# Varying a nanobody against a cyanobacterial ABM domain-containing protein

Target, an ABM domain-containing protein from Cyanophyceae: MVIELLKCKVDPDLREQYLQLDAEVWTKALAECPGFLGKEVWLNPQETSEVILVIRWATKEQWKAIPDEFLNRIEQLFLQQMGRTYKIVESAEYQVYGDRLFP

Starting nanobody, numbered sequentially along its chain: QVQLVESGGGLVQAGGSLRLSCAASGSLSGVYEMGWYRQAPGKQRELVAAILRYGAIEYADSVKGRFTLSRDNAKNTVYLQMNSLKPEDTAVYYCNVYRYGEYWGQGTQVTVSS

All structures and effects described here come from computational prediction rather than measurement.

## Trial 1: L52N+G55T

With L52N+G55T, the complex is predicted to form far less readily. In the starting binder's CDR2, L52 rests against target E75 and L79, and G55 hydrogen-bonds to E75 through its backbone. The variant has no reliable placement, but lost hydrophobic contact or a crowded turn could be responsible.

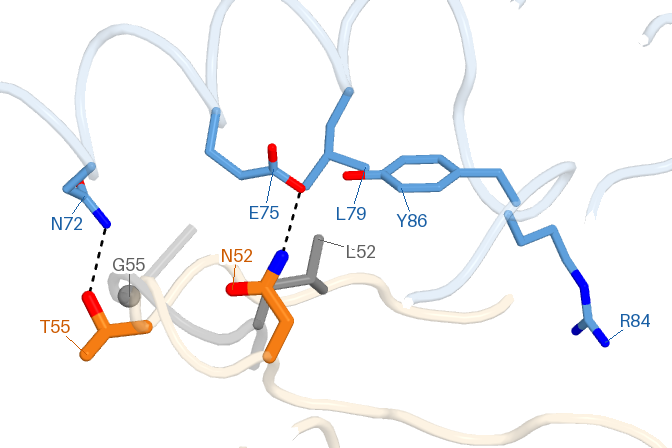
L52N+G55T near target E75 and L79, with old side chains gray, new ones orange and target residues blue. These views use one predicted model apiece and draw its polar contacts as dashes; some don't hold up in repeat predictions, and the text doesn't count them.

## Trial 2: G55L+A56N+Y98Q+G101N

For G55L+A56N+Y98Q+G101N, the predicted verdict is severe impairment. Binder G55 and A56 normally offer backbone hydrogen bonds to target E75, while Y98 in CDR3 lies against target K87 and V89; G101 only grazes V89. No dependable complex emerges to apportion blame.

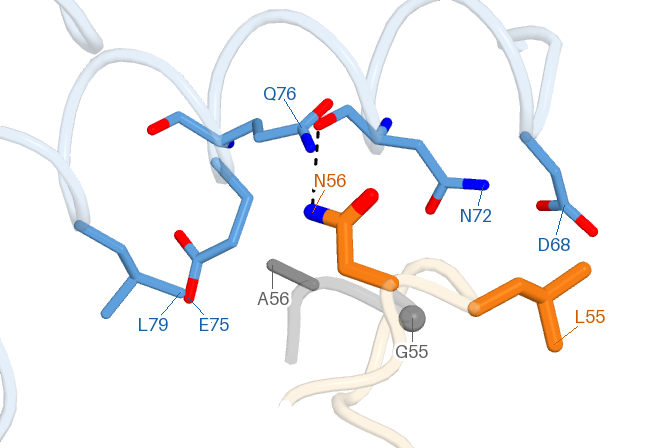
G55L+A56N beside target N72, E75 and Q76.

## Trial 3: Y54M+Y98V+G101S+E102I

With Y54M+Y98V+G101S+E102I, the modelled binder appears to underperform the best design so far. Its position is uncertain. The original Y54 nestles against target W26, L71 and E75, where flexible methionine may replace a ring poorly, but the CDR3 changes confound that reading.

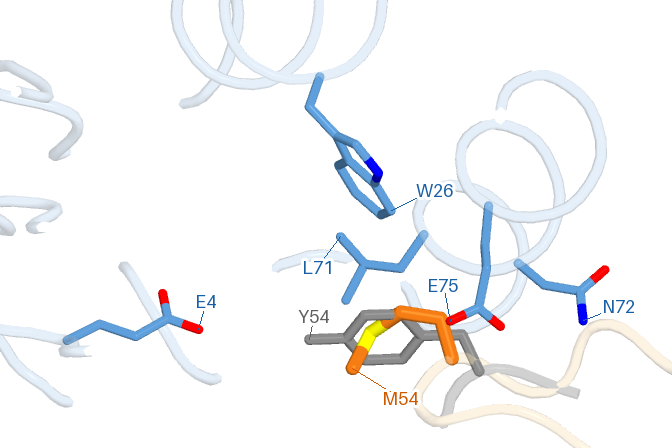
Y54M with target W26, L71 and E75.

## Trial 4: E58Y

If E58Y goes ahead, the best design so far is predicted to be outperformed by a wide margin. Both side chains at this CDR2 position contact target L79 and R84. The glutamate made no salt bridge there, and a ring probably covers the leucine and the arginine's long side chain better. E58Y is carried forward.

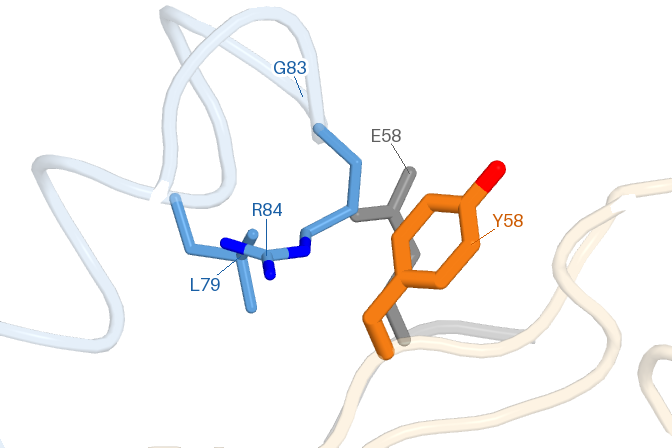
E58Y beside target L79 and R84.

## Trial 5: Y58N+Y98L

After Y58N+Y98L, the complex is expected to form less readily. Binder N58 still reaches target L79 and R84, but offers less surface. L98 touches target K87 while giving up the tyrosine's hydrogen bond to it and its contact with V89. Either loss could matter.

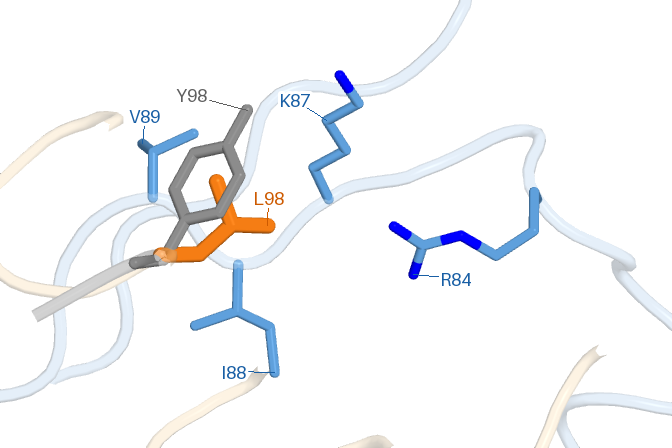
Y98L beside target K87 and V89.

## Trial 6: E33D+R53Q

E33D+R53Q brings a large predicted impairment. In CDR1, D33 preserves the salt bridge to target R84. Binder Q53, however, loses the arginine's salt bridge to target E4, its contact with L6 and the backbone hydrogen bond to E75. Position 53 is therefore the likelier culprit.

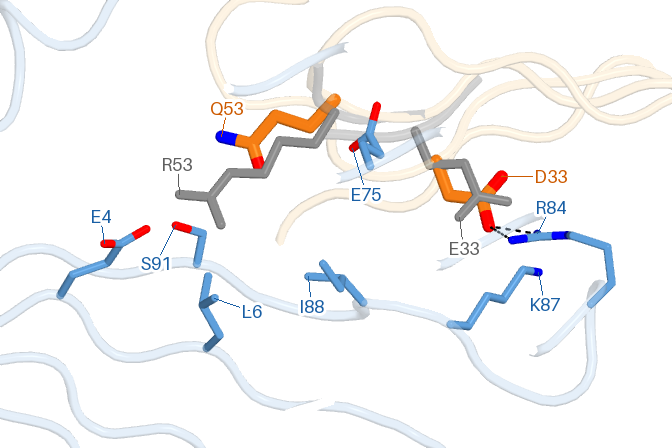
E33D+R53Q with target E4, E75 and R84.

## Trial 7: L52K+G55N+Y58D+Y98W

With L52K+G55N+Y58D+Y98W, the modelled binder falls far short of the best design so far. Binder K52 finds the backbone of target Y86, and W98 still covers K87 and V89. But binder positions 53 to 55 lose their backbone hydrogen bonds to target E75, and both D58 and E33 release target R84. CDR2 seems to have slipped from its seat.

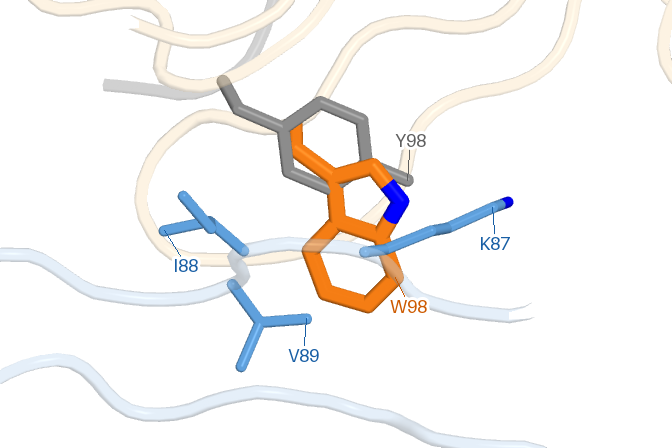
Y98W against target K87 and V89.

## Trial 8: Y32F+Y98K

Given Y32F+Y98K, the best design so far is roughly matched in predicted binding. Binder F32 keeps the contacts along target I88 to S91, without the hydrogen bonds to that backbone. K98 abandons target K87 and V89 and sits near the like-charged R84. Neither tyrosine seems essential, though both stay for now.

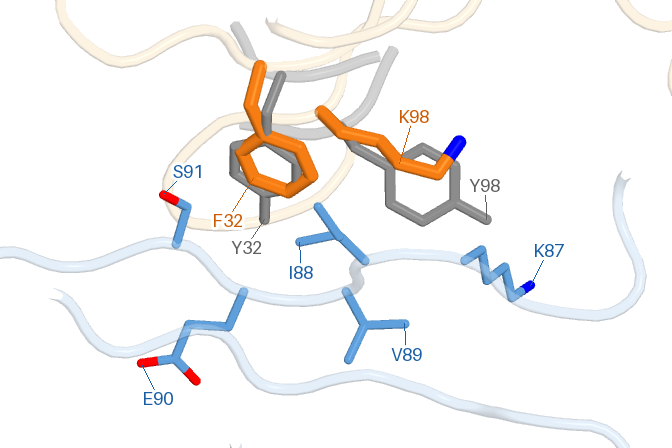
Y32F+Y98K along target K87 to S91.

## Trial 9: R99L

With R99L, the complex is predicted to form about as readily. Neither side chain at this CDR3 position touches the target consistently, which probably explains the indifference. R99 stays.

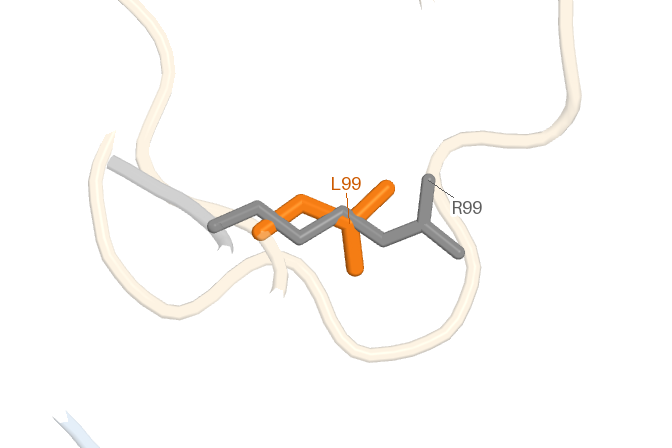
R99L, with no target residue near enough to draw.

## Trial 10: L52Y+Y54W

For L52Y+Y54W, the computed verdict is a major impairment. Binder L52 had fitted against target E75, L79 and R84, and Y54 against W26 and L71. Enlarging both may overfill the site, although the model cannot place the variant well enough to show it.

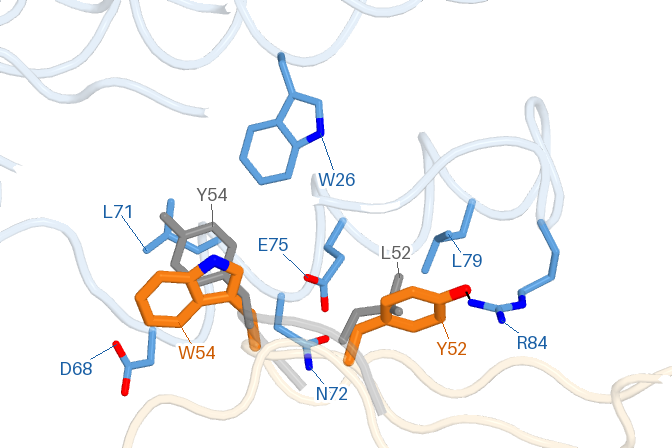
L52Y+Y54W among target W26, L71, E75 and L79.

## Trial 11: Y32F+L52F+R53F+Y54P

Carrying Y32F+L52F+R53F+Y54P, the binder is predicted to underperform the best design so far badly. No trustworthy arrangement emerges. Y32F was tolerated in trial 8, so suspicion falls on CDR2: F53 cannot pair with target E4, and P54 lacks both the aromatic ring and a backbone NH.

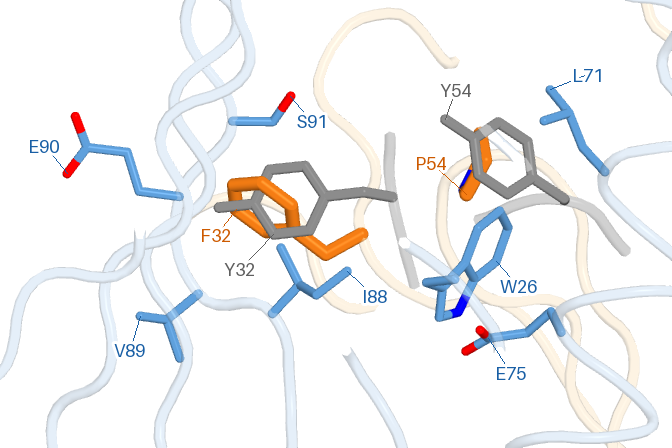
Y32F+Y54P with target W26, L71, E75 and I88 to S91.

## Trial 12: E33V+G55T

If E33V+G55T goes ahead, the best design so far remains much the better predicted binder. Valine cannot reproduce binder E33's salt bridge to target R84, and branched threonine may distort the turn facing target E75. Both are inferences, since the binding geometry is unresolved.

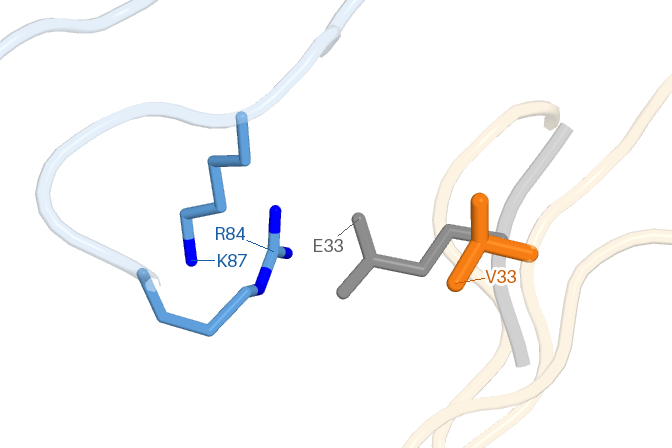
E33V near target R84 and K87, with the variant overlaid on the earlier design's pose.

## Trial 13: A56S+Y98V

With A56S+Y98V, the complex is expected to form more readily. Binder S56 keeps its backbone bond to target E75 and adds hydrogen bonds to N72 and E75, so a small hydroxyl seems well suited here. V98 retains only target V89, while binder E33 picks up K87 and Y32 shifts from V89 and E90 toward L6. Serine is the tempting explanation, but it is not tested alone. Both changes are kept.

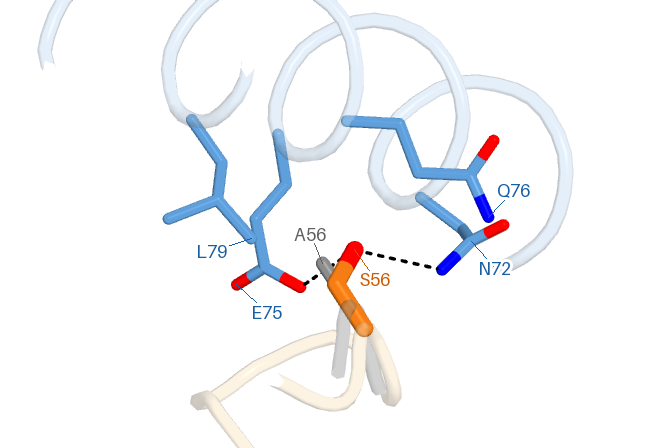
A56S beside target N72 and E75.

## Trial 14: V31A+Y32L+Y100D+G101R

The predicted verdict on V31A+Y32L+Y100D+G101R is improvement. Binder L32 holds target I88 and S91 but loses L6, and D100 keeps the main-chain hydrogen bond to S91. Position 31 still has no steady contact, and 101 still only brushes target V89 and E90. These contacts do not explain the gain. All four changes are carried forward.

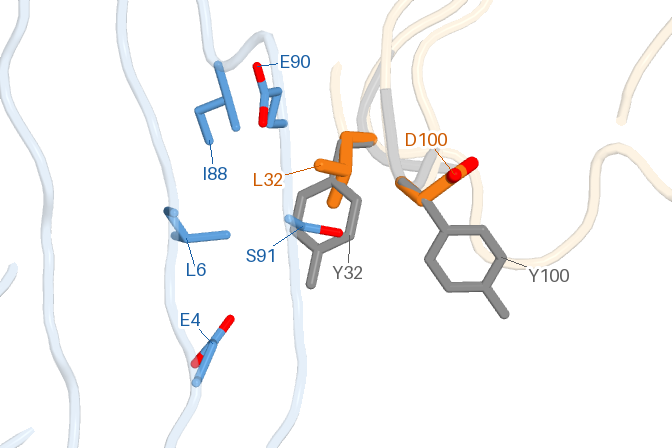
Y32L+Y100D near target L6, I88 and S91.

## Trial 15: L52N+R53G+Y54F+V98L

With L52N+R53G+Y54F+V98L, the modelled binder trails the best design so far by a long way. It finds no convincing position. The changes remove the leucine facing target L79, the charge facing E4 and the hydroxyl of binder Y54, and enlarge the residue facing target V89; their effects cannot be separated.

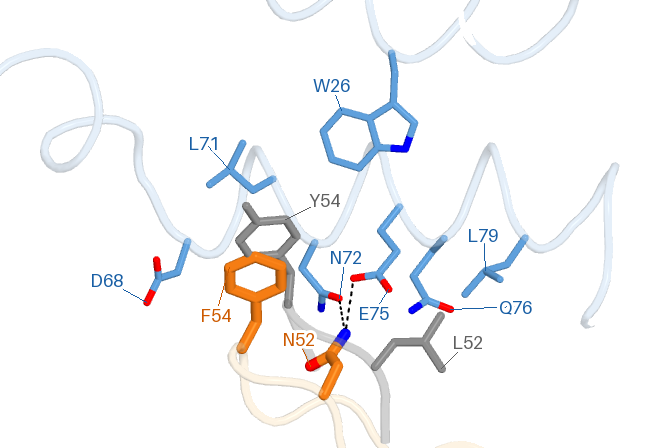
L52N+Y54F with target W26, L71, E75 and L79.

## Trial 16: L52K+R101M

Against L52K+R101M, the best design so far is still predicted to bind better. Binder K52 keeps target E75 and L79 and adds hydrogen bonds to T85 and the Y86 backbone. However, binder E33 switches its salt bridge from target R84 to K87, and framework L47 loses R84 too. M101 remains peripheral, so lysine displacing the nearby R84 is a plausible cause.

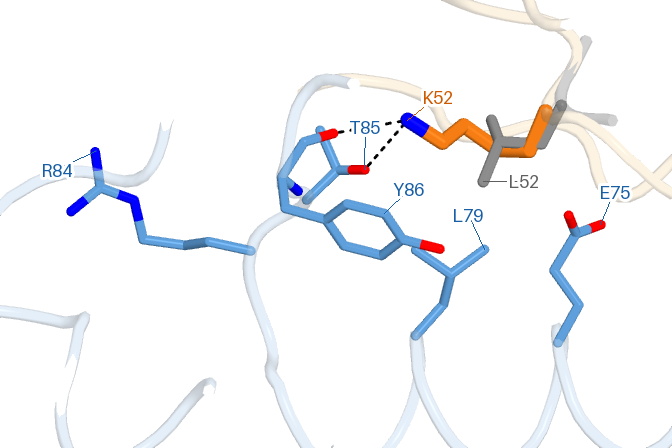
L52K among target E75, L79, R84 and Y86.

## Trial 17: E33D+L52S+G55L+D100N

After E33D+L52S+G55L+D100N, the complex is predicted to form much less readily. Binder D33 and N100 keep their bonds to target R84 and S91. S52 hydrogen-bonds to target E75 but leaves L79, and binder positions 53 to 56 all lose their backbone bonds to E75. As in trial 7, replacing L52 and G55 together seems to unseat the loop.

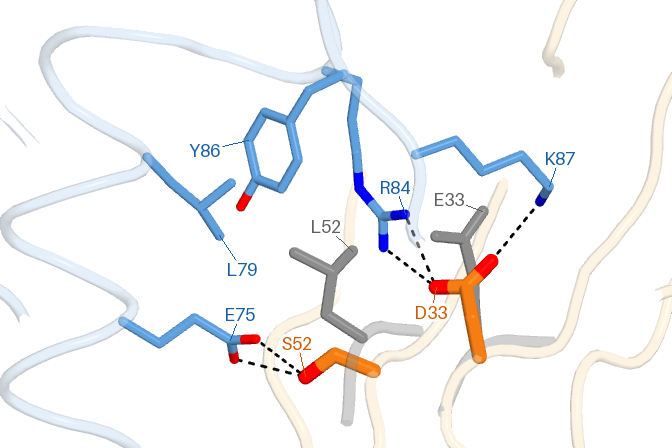
E33D+L52S near target E75, L79 and R84.

## What this target wants from a binder

The best design overall comes from trial 14. It carries V31A+Y32L+A56S+E58Y+Y98V+Y100D+G101R and is predicted to bind far better than the start, with a confidently modelled interface.

Final sequence: QVQLVESGGGLVQAGGSLRLSCAASGSLSGALEMGWYRQAPGKQRELVAAILRYGSIYYADSVKGRFTLSRDNAKNTVYLQMNSLKPEDTAVYYCNVVRDREYWGQGTQVTVSS

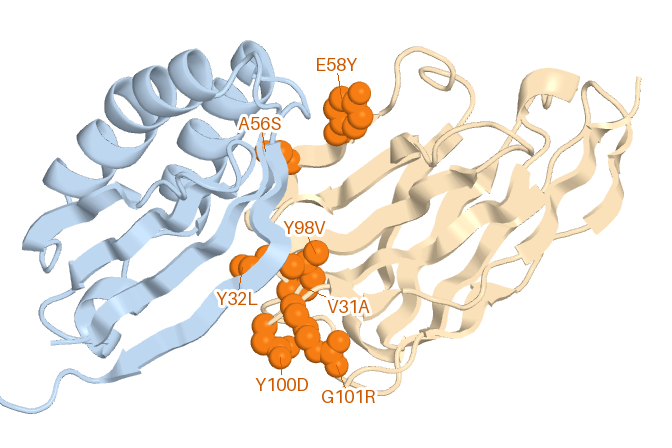
The final complex, with the target pale blue, the binder pale orange and side chains that differ from the start as orange spheres.

Above all, the predictions favor a CDR2 turn whose backbone, from binder positions 53 to 56, hydrogen-bonds to target E75. They favor leucine at 52 against target L79, arginine at 53 for E4, tyrosine at 54 against W26 and L71, glycine at 55 and probably serine at 56. Every variant altering binder positions 52 to 55 fares worse, although none isolates a single residue.

Around target L79 and R84, they favor tyrosine at binder position 58, the only gain traced to one change, with an acid at 33 for the salt bridge.

The target's K87 to S91 strand seems more forgiving. Modest hydrophobic side chains suffice at binder positions 32 and 98. Binder Y37, N96 and E102 make polar contacts with target K87, while the CDR3 backbone bonds to V89 and S91, and position 99 tolerates leucine.

The predictions argue against crowding the CDR2 turn, removing the charge at binder position 53, or adding hydrogen bonds at the expense of the contacts with target E75 and R84.